Antibody substitutions against a Bacillaceae lipoyl-binding domain-containing protein

A lone tryptophan, set in a loop, marks the binding site on the target, a lipoyl-binding domain-containing protein from Bacillaceae. The binder is an antibody Fv. All structures and binding outcomes here are computed, not measured.

Target sequence: MMEYEVFPKRWGNGQIITSPVKGSVVCIRVETGGKVLEQELIVMIREERGNVKQILTGTNGIVDKVSVKVGDKVVRGDVLLFIKEVL

Starting binder: VH: QVQLVQSGAEVKKPGSSVKVSCKASGGILSRLLISWVRQAPGQGLEWMGWILPIIGITNYAQKFQGRVIITADESSNTAYMELNSLKSEDTAVYYCAKVFLEISERTGPATITPLDIWGQGTMVTVSS VL: DIVLTQTPLSLPVSLGDQASISCRSSQSLLNSDGDNLLHWYLQKPGQSPKLLIYKASNRASGVPDRFSGSGSGTDFTLKISRVEAEDLGVYFCSQSAGKFTFTFGAGTKLELK

The predicted pose of the binder on its target:
Amino acid sequence: MMEYEVFPKRWGNGQIITSPVKGSVVCIRVETGGKVLEQELIVMIREERGNVKQILTGTNGIVDKVSVKVGDKVVRGDVLLFIKEVL
Amino acid sequence: QVQLVQSGAEVKKPGSSVKVSCKASGGILSRLLISWVRQAPGQGLEWMGWILPIIGITNYAQKFQGRVIITADESSNTAYMELNSLKSEDTAVYYCAKVFLEISERTGPATITPLDIWGQGTMVTVSS
Amino acid sequence: DIVLTQTPLSLPVSLGDQASISCRSSQSLLNSDGDNLLHWYLQKPGQSPKLLIYKASNRASGVPDRFSGSGSGTDFTLKISRVEAEDLGVYFCSQSAGKFTFTFGAGTKLELK
Repeated sequence: MMEYEVFPKRWGNGQIITSPVKGSVVCIRVETGGKVLEQELIVMIREERGNVKQILTGTNGIVDKVSVKVGDKVVRGDVLLFIKEVL
Repeated sequence: QVQLVQSGAEVKKPGSSVKVSCKASGGILSRLLISWVRQAPGQGLEWMGWILPIIGITNYAQKFQGRVIITADESSNTAYMELNSLKSEDTAVYYCAKVFLEISERTGPATITPLDIWGQGTMVTVSS
Repeated sequence: DIVLTQTPLSLPVSLGDQASISCRSSQSLLNSDGDNLLHWYLQKPGQSPKLLIYKASNRASGVPDRFSGSGSGTDFTLKISRVEAEDLGVYFCSQSAGKFTFTFGAGTKLELK
């Protein structure tokens, strides 16, 4: 199993989290309104070949919105969630 | 793969408004970044703005600031571009297009790359 | 704003010719990762633009290998090694390096002599 860290992109007052791969969402460790800490694992995506990508936060913050559920299929570049930064 | 399906052609009078729709068929709008680009007859491409539907934030080209409103409706899976105070020079084909957001597998800033999926275009004719 | 200048604006060719289109940027399009954020689109008559080349030299899926992109920083070139009838249309360069904005070149019309 090959795993990668993916850091969110800064947009306005927060960060968007996008999928690095085409695959299926196998784990979501956060929910809307939940607090997250920098380097926290938030989403895992299984590729078609079976490898799992681990997605971490790049900031402390509050999860503002989640656009995926476990079992959902995603493609590379899909926006998965948005984290509002806490300063 | 997502397809961007736009509303049909419109004929408008000067001073009115137009609202063009862009449905994310086969995809989920809140997972996309949607840009709007127009093309006057016989002319080049002109970027108008984009929307990040997950949180509803927008960025408009300065030329269109104050006249364009880009919105997203997650329940209908559709983005909209509204252009107000129409003039004859607003006669153009209006496209929506998906922006590809490249992800570094290492720490680094977000990179906006190309418009990889385009809608079919919507002709808007403004005639007096 | 980043200005893109395409030359020529019109490029008459015969089928089988090599064609070369230039795009020059008023600012460097090279980002901190070493990527040139310059892209090429083809718009065939009556169609939406379609992506040909991204990040200066990468062919999009399904684009024939007779298309190649090159250049770095401010000067970029799109080449077609043997022009076919399906290649006729207007070519646009575009940049995505400016703070979440896009600009386009004026276009180059590839047309038969």

The prefixes H: and L: mark the binder's heavy and light chains, each numbered sequentially, and unprefixed residues belong to the target. Initially, H:Leu33, H:Trp50, H:Leu52, H:Leu101, H:Ile112 and L:Phe100 gather around Trp11. Each variant is built on the best design so far, the incumbent, and compared with it.

H:L52R in CDR-H2, with H:T111A in CDR-H3, is predicted to render the binder far less sticky toward the target. H:Leu52 rests against Trp11 and Ile16, whereas H:Thr111 only grazes Lys9. The variant cannot be placed reliably, but a charge probably suits that nonpolar patch poorly.

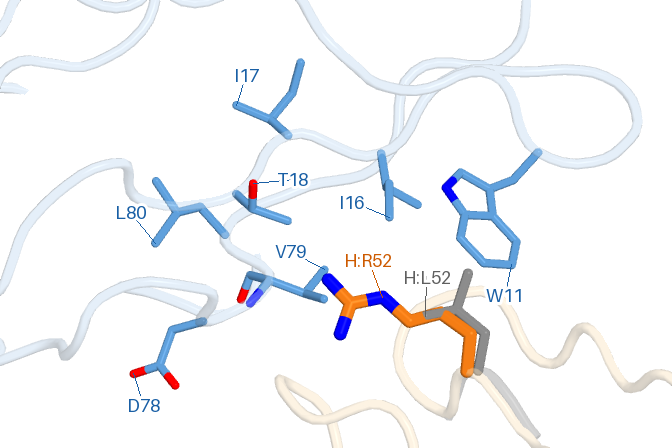
H:L52R, laid onto the earlier pose near Trp11 and Ile16, with the old side chain gray, the new one orange and target residues blue. These views use one predicted model apiece and draw its polar contacts as dashes; the text follows the consensus of the predictions, so the two can differ.

Should H:S30T in CDR-H1 and H:I54L in CDR-H2 be made, predicted recognition improves, and this variant becomes the incumbent. H:Thr30, like serine, only brushes Ser67 and Val79. H:Leu54 keeps Lys65 and Leu81 while exchanging Val79 for Ser67. In the shifted pose, H:Leu52 reaches Val79 and Phe82, and H:Ile57 reaches Phe82. This nonpolar packing may outweigh H:Arg31's lost hydrogen bond to Ser67.

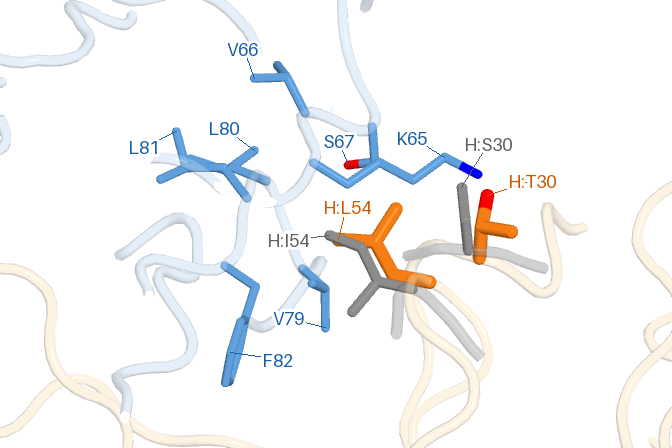
H:I54L and H:S30T beside Lys65, Ser67, Val79 and Leu81.

With H:P109E in CDR-H3 and L:F100T in CDR-L3, the modelled grip neither tightens nor loosens appreciably, so the incumbent stays. Proline's contact with Gln15 and phenylalanine's with Pro8 and Trp11 give way to glancing touches. H:Arg31 regains its bond to Ser67, which may compensate.

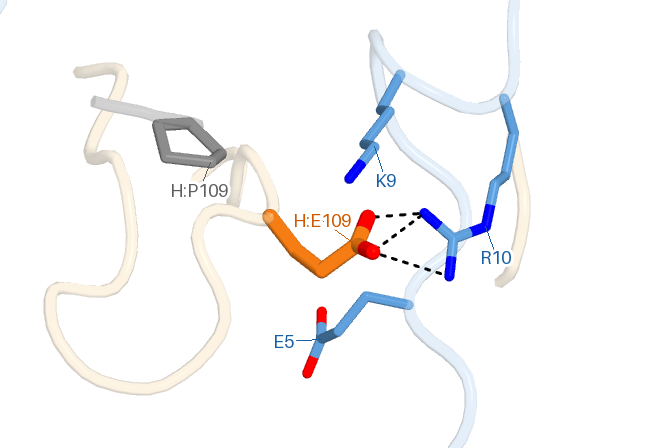
H:P109E near Glu5, Lys9 and Arg10, with the old binder laid onto the new pose.

H:L52D and H:N59Q, both in CDR-H2, render the binder much less sticky in the prediction. H:Leu52 lies against Ile16, Val79 and Phe82, and H:Asn59 against Pro8. No dependable pose emerges. As with arginine, the likely cost is a charge among hydrophobic side chains.

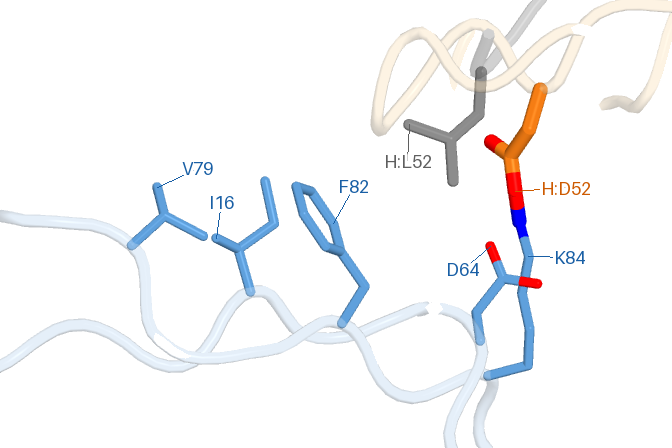
H:L52D near Ile16, Val79 and Phe82.

If H:L54N is combined with H:L101G in CDR-H3, recognition is expected to deteriorate sharply. The substitutions remove leucine packing against Lys65, Ser67 and Leu81, and against Ile16 and Thr18, respectively. The variant's placement is uncertain, and either loss could be responsible.

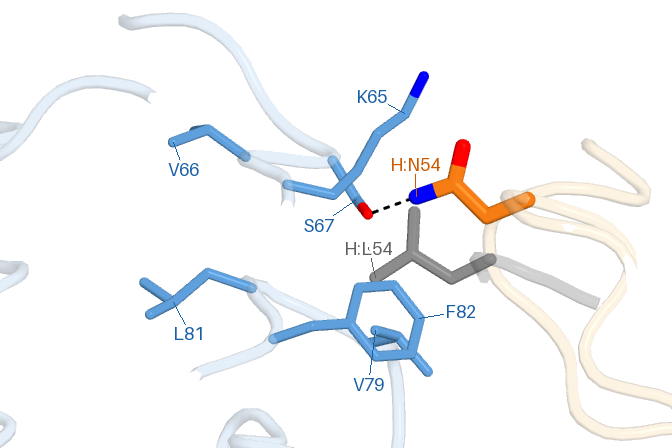
H:L54N near Lys65, Ser67 and Leu81.

The predicted grip of the variant carrying H:R31K in CDR-H1 and H:T58I in CDR-H2 loosens greatly, with no trustworthy pose. H:Arg31 forms salt bridges with Asp72 and Asp78 and a hydrogen bond to the Lys73 backbone, while H:Thr58 scarcely meets Pro8. Lysine keeps the charge but probably cannot span these partners as arginine's branched guanidinium group does.

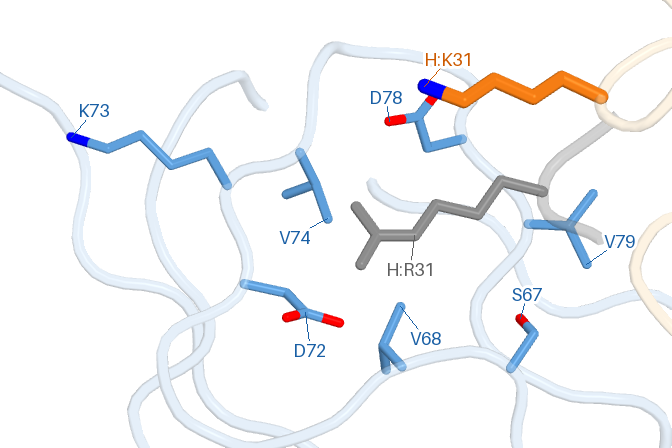
H:R31K near Asp72, Lys73 and Asp78.

H:L101E and H:I103T, both in CDR-H3, make the modelled binder less sticky. Glutamate retains Thr18 but loses Ile16, and threonine retains Pro20 but loses Thr18 and Ser19. The pose shifts, and the more polar pair appears to cover this surface less well.

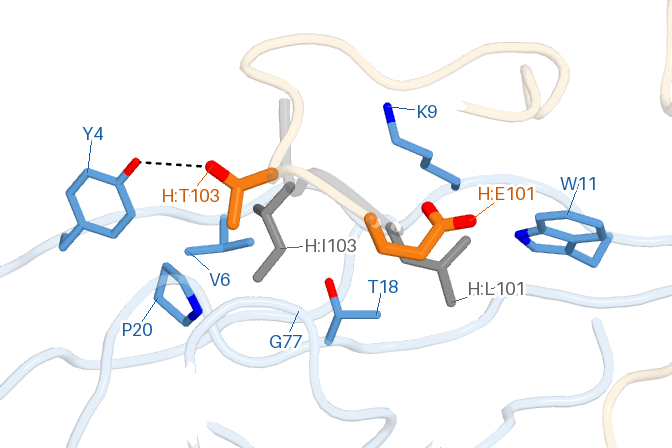
H:L101E and H:I103T near Trp11, Thr18 and Pro20.

Should H:N59M and H:I103A be made, computed recognition improves, and both are carried forward. H:Met59 gives up Pro8 and finds no steady partner. H:Ala103 keeps only Pro20, while H:Ala110 gains Thr18. A smaller residue at H:103 may let CDR-H3 settle differently, but these contacts do not clearly explain the gain.

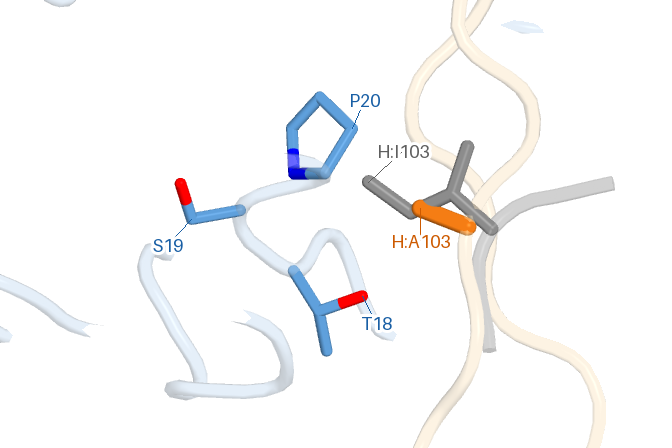
H:I103A beside Thr18, Ser19 and Pro20.

With H:L101K and H:G108S in CDR-H3, the predicted grip loosens markedly. H:Leu101 packs against Thr18 and hydrogen-bonds to it through its own backbone; lysine lies by Lys9 and Gly77 instead. H:Ser108 leaves the surface around Thr18 that glycine skims. Backbone pairing of H:Arg106 with Leu56 and of H:Ala110 with Ile16 disappears, suggesting a displaced loop.

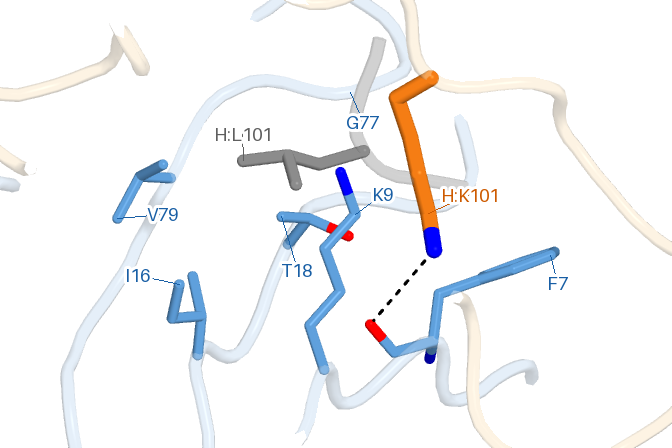
H:L101K near Lys9, Thr18 and Gly77.

H:L54N, now with H:S104V in CDR-H3, is predicted to leave the binder far less sticky. H:Asn54 hydrogen-bonds to Lys65 and Ser67 and meets Val79, but loses Leu81. H:Val104 drops serine's faint contact with Pro20, and H:Arg106 loses its pairing with Leu56. The new polar bonds apparently do not repay these losses, so the incumbent stands.

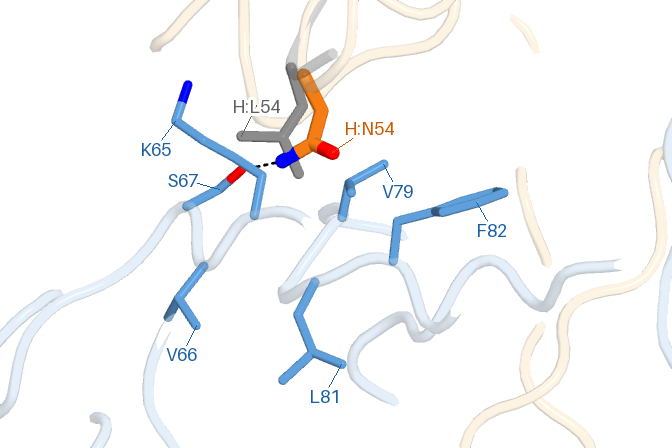
H:L54N beside Lys65, Ser67, Val79 and Leu81.

Should H:P109V in CDR-H3 and L:G98Q in CDR-L3 be made, recognition is expected to improve, giving a new incumbent. H:Val109 keeps Gln15 and adds Lys9, while L:98 has no steady contact before or after. The pose shifts, bringing H:Trp50 and L:Phe100 against Trp11 and H:Ala103 against Thr18. Valine's strand-favoring backbone may help, though neither substitution is tested alone.

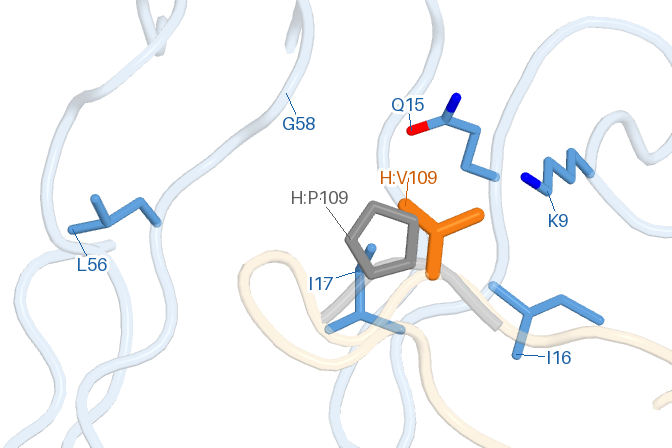
H:P109V near Lys9, Gln15 and Ile16.

The modelled grip of the variant with H:F100W and H:A110H, both in CDR-H3, loosens greatly. Tryptophan loses phenylalanine's packing against Arg76 and Gly77. Histidine loses Thr18 and bonds to the Ile16 backbone without alanine's backbone-to-backbone pairing. Bonds from H:Leu101 to Thr18 and from H:Glu105 to Lys53 also go, suggesting that the loop accommodates the added bulk poorly.

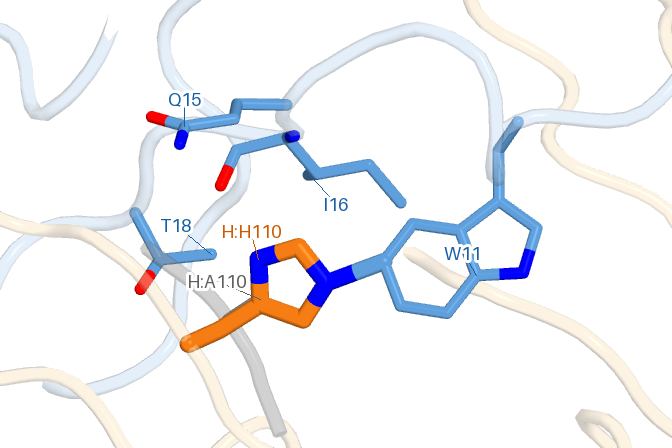
H:A110H near Trp11, Ile16 and Thr18.

H:L101Y with H:V109Q renders the binder much less sticky in the model. Tyrosine touches Ile16 and Thr18 but gives up Trp11 and the backbone bond to Thr18. Glutamine keeps Gln15 but not Lys9. H:Phe100 also leaves Arg76 and Gly77, perhaps disturbed by its larger neighbor.

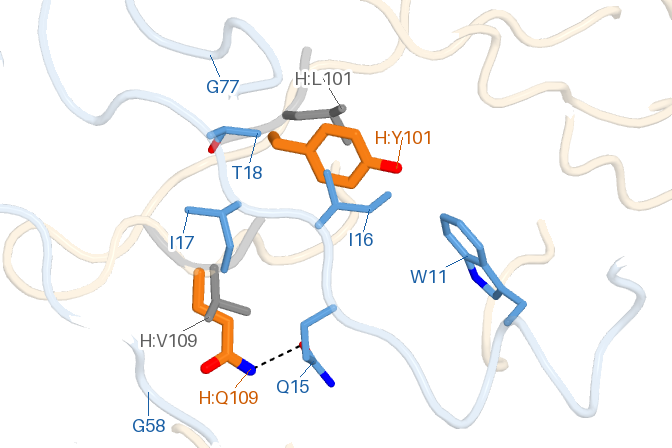
H:L101Y and H:V109Q near Trp11, Gln15 and Thr18.

If H:L101I and H:T107S are made in CDR-H3, predicted recognition deteriorates severely. Isoleucine still touches Thr18 but loses the backbone bond and Trp11. Serine only skims Leu56, Thr57 and Gly58, where threonine packs. The pose shifts despite these conservative changes, suggesting that exact side-chain shape matters.

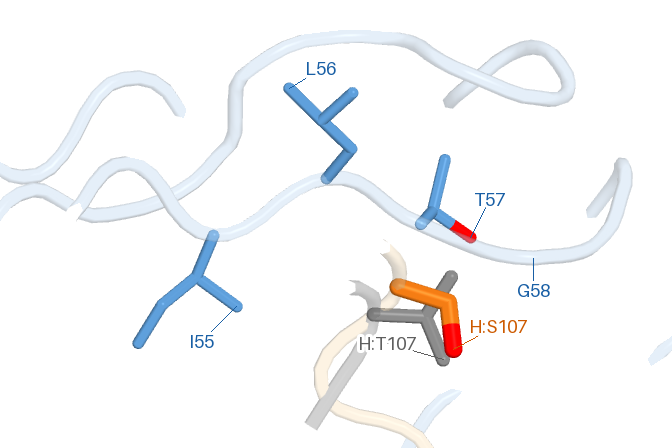
H:T107S beside Leu56, Thr57 and Gly58.

With H:A110D and L:F100Y, the computed grip loosens. Aspartate loses alanine's steady contacts with Ile16 and Thr18, and H:Gly108 no longer pairs with the Thr18 backbone. Tyrosine keeps Trp11 but loses Arg10. A charge at H:110 plausibly disrupts the loop's fit against the strand.

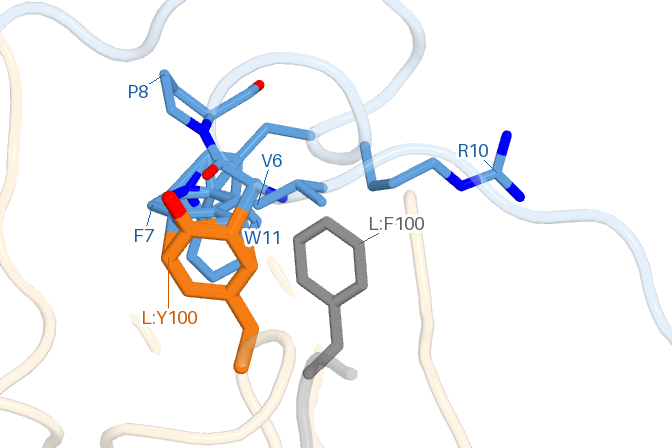
L:F100Y near Arg10 and Trp11.

H:R31H, together with the reversion H:V109P, is predicted to render the binder far less sticky. Histidine keeps the backbone pairing with Val79 and hydrogen-bonds to Asp78, but the salt bridges and the Lys73 bond vanish, as might be expected of a shorter, mostly neutral side chain. Proline trades Lys9 for Tyr4, and H:Gly108 loses its Thr18 pairing.

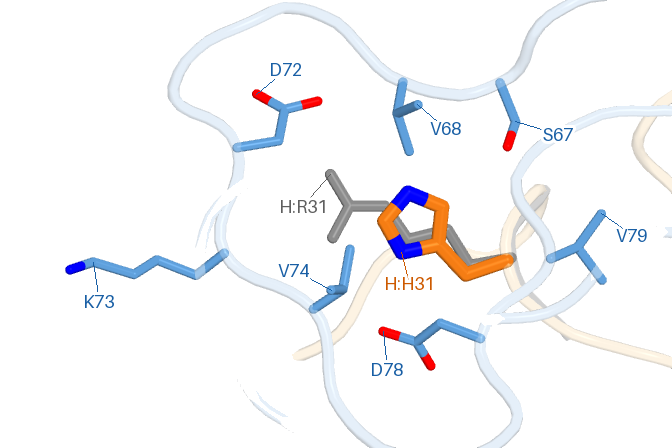
H:R31H near Val68, Asp72 and Asp78.

The best design carries H:S30T, H:I54L, H:N59M, H:I103A, H:P109V and L:G98Q. It is predicted to bind far better than the starting binder, and its interface is modelled with confidence.

Final binder: VH: QVQLVQSGAEVKKPGSSVKVSCKASGGILTRLLISWVRQAPGQGLEWMGWILPLIGITMYAQKFQGRVIITADESSNTAYMELNSLKSEDTAVYYCAKVFLEASERTGVATITPLDIWGQGTMVTVSS VL: DIVLTQTPLSLPVSLGDQASISCRSSQSLLNSDGDNLLHWYLQKPGQSPKLLIYKASNRASGVPDRFSGSGSGTDFTLKISRVEAEDLGVYFCSQSAQKFTFTFGAGTKLELK

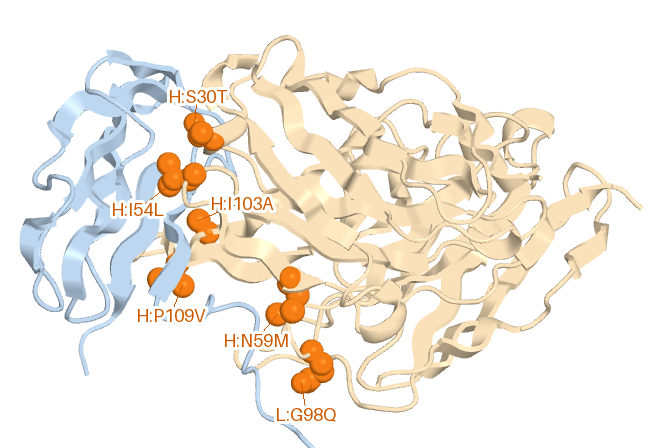
The whole final complex, with the target pale blue, the binder pale orange and side chains that differ from the start as orange spheres.

Because the substitutions come in pairs, preferences at single positions remain inferences. The predictions favor arginine at H:31, bridging Asp72 and Asp78, and leucines at H:52 and H:54, covering the nonpolar patch of Ile16, Val79, Leu81 and Phe82. They favor hydrophobic and aromatic side chains around Trp11, particularly leucine at H:101, where every replacement belongs to a poorer variant.

They also favor a CDR-H3 whose backbone pairs with Ile16, Thr18 and Leu56. Compact residues suit this arrangement: alanine at H:103 and H:110, threonine at H:107, glycine at H:108 and valine at H:109, with H:Phe100 resting against Arg76 and Gly77. The changes to avoid, on these predictions, are charge at H:52, asparagine at H:54, lysine or histidine at H:31, and bulk or charge at H:110.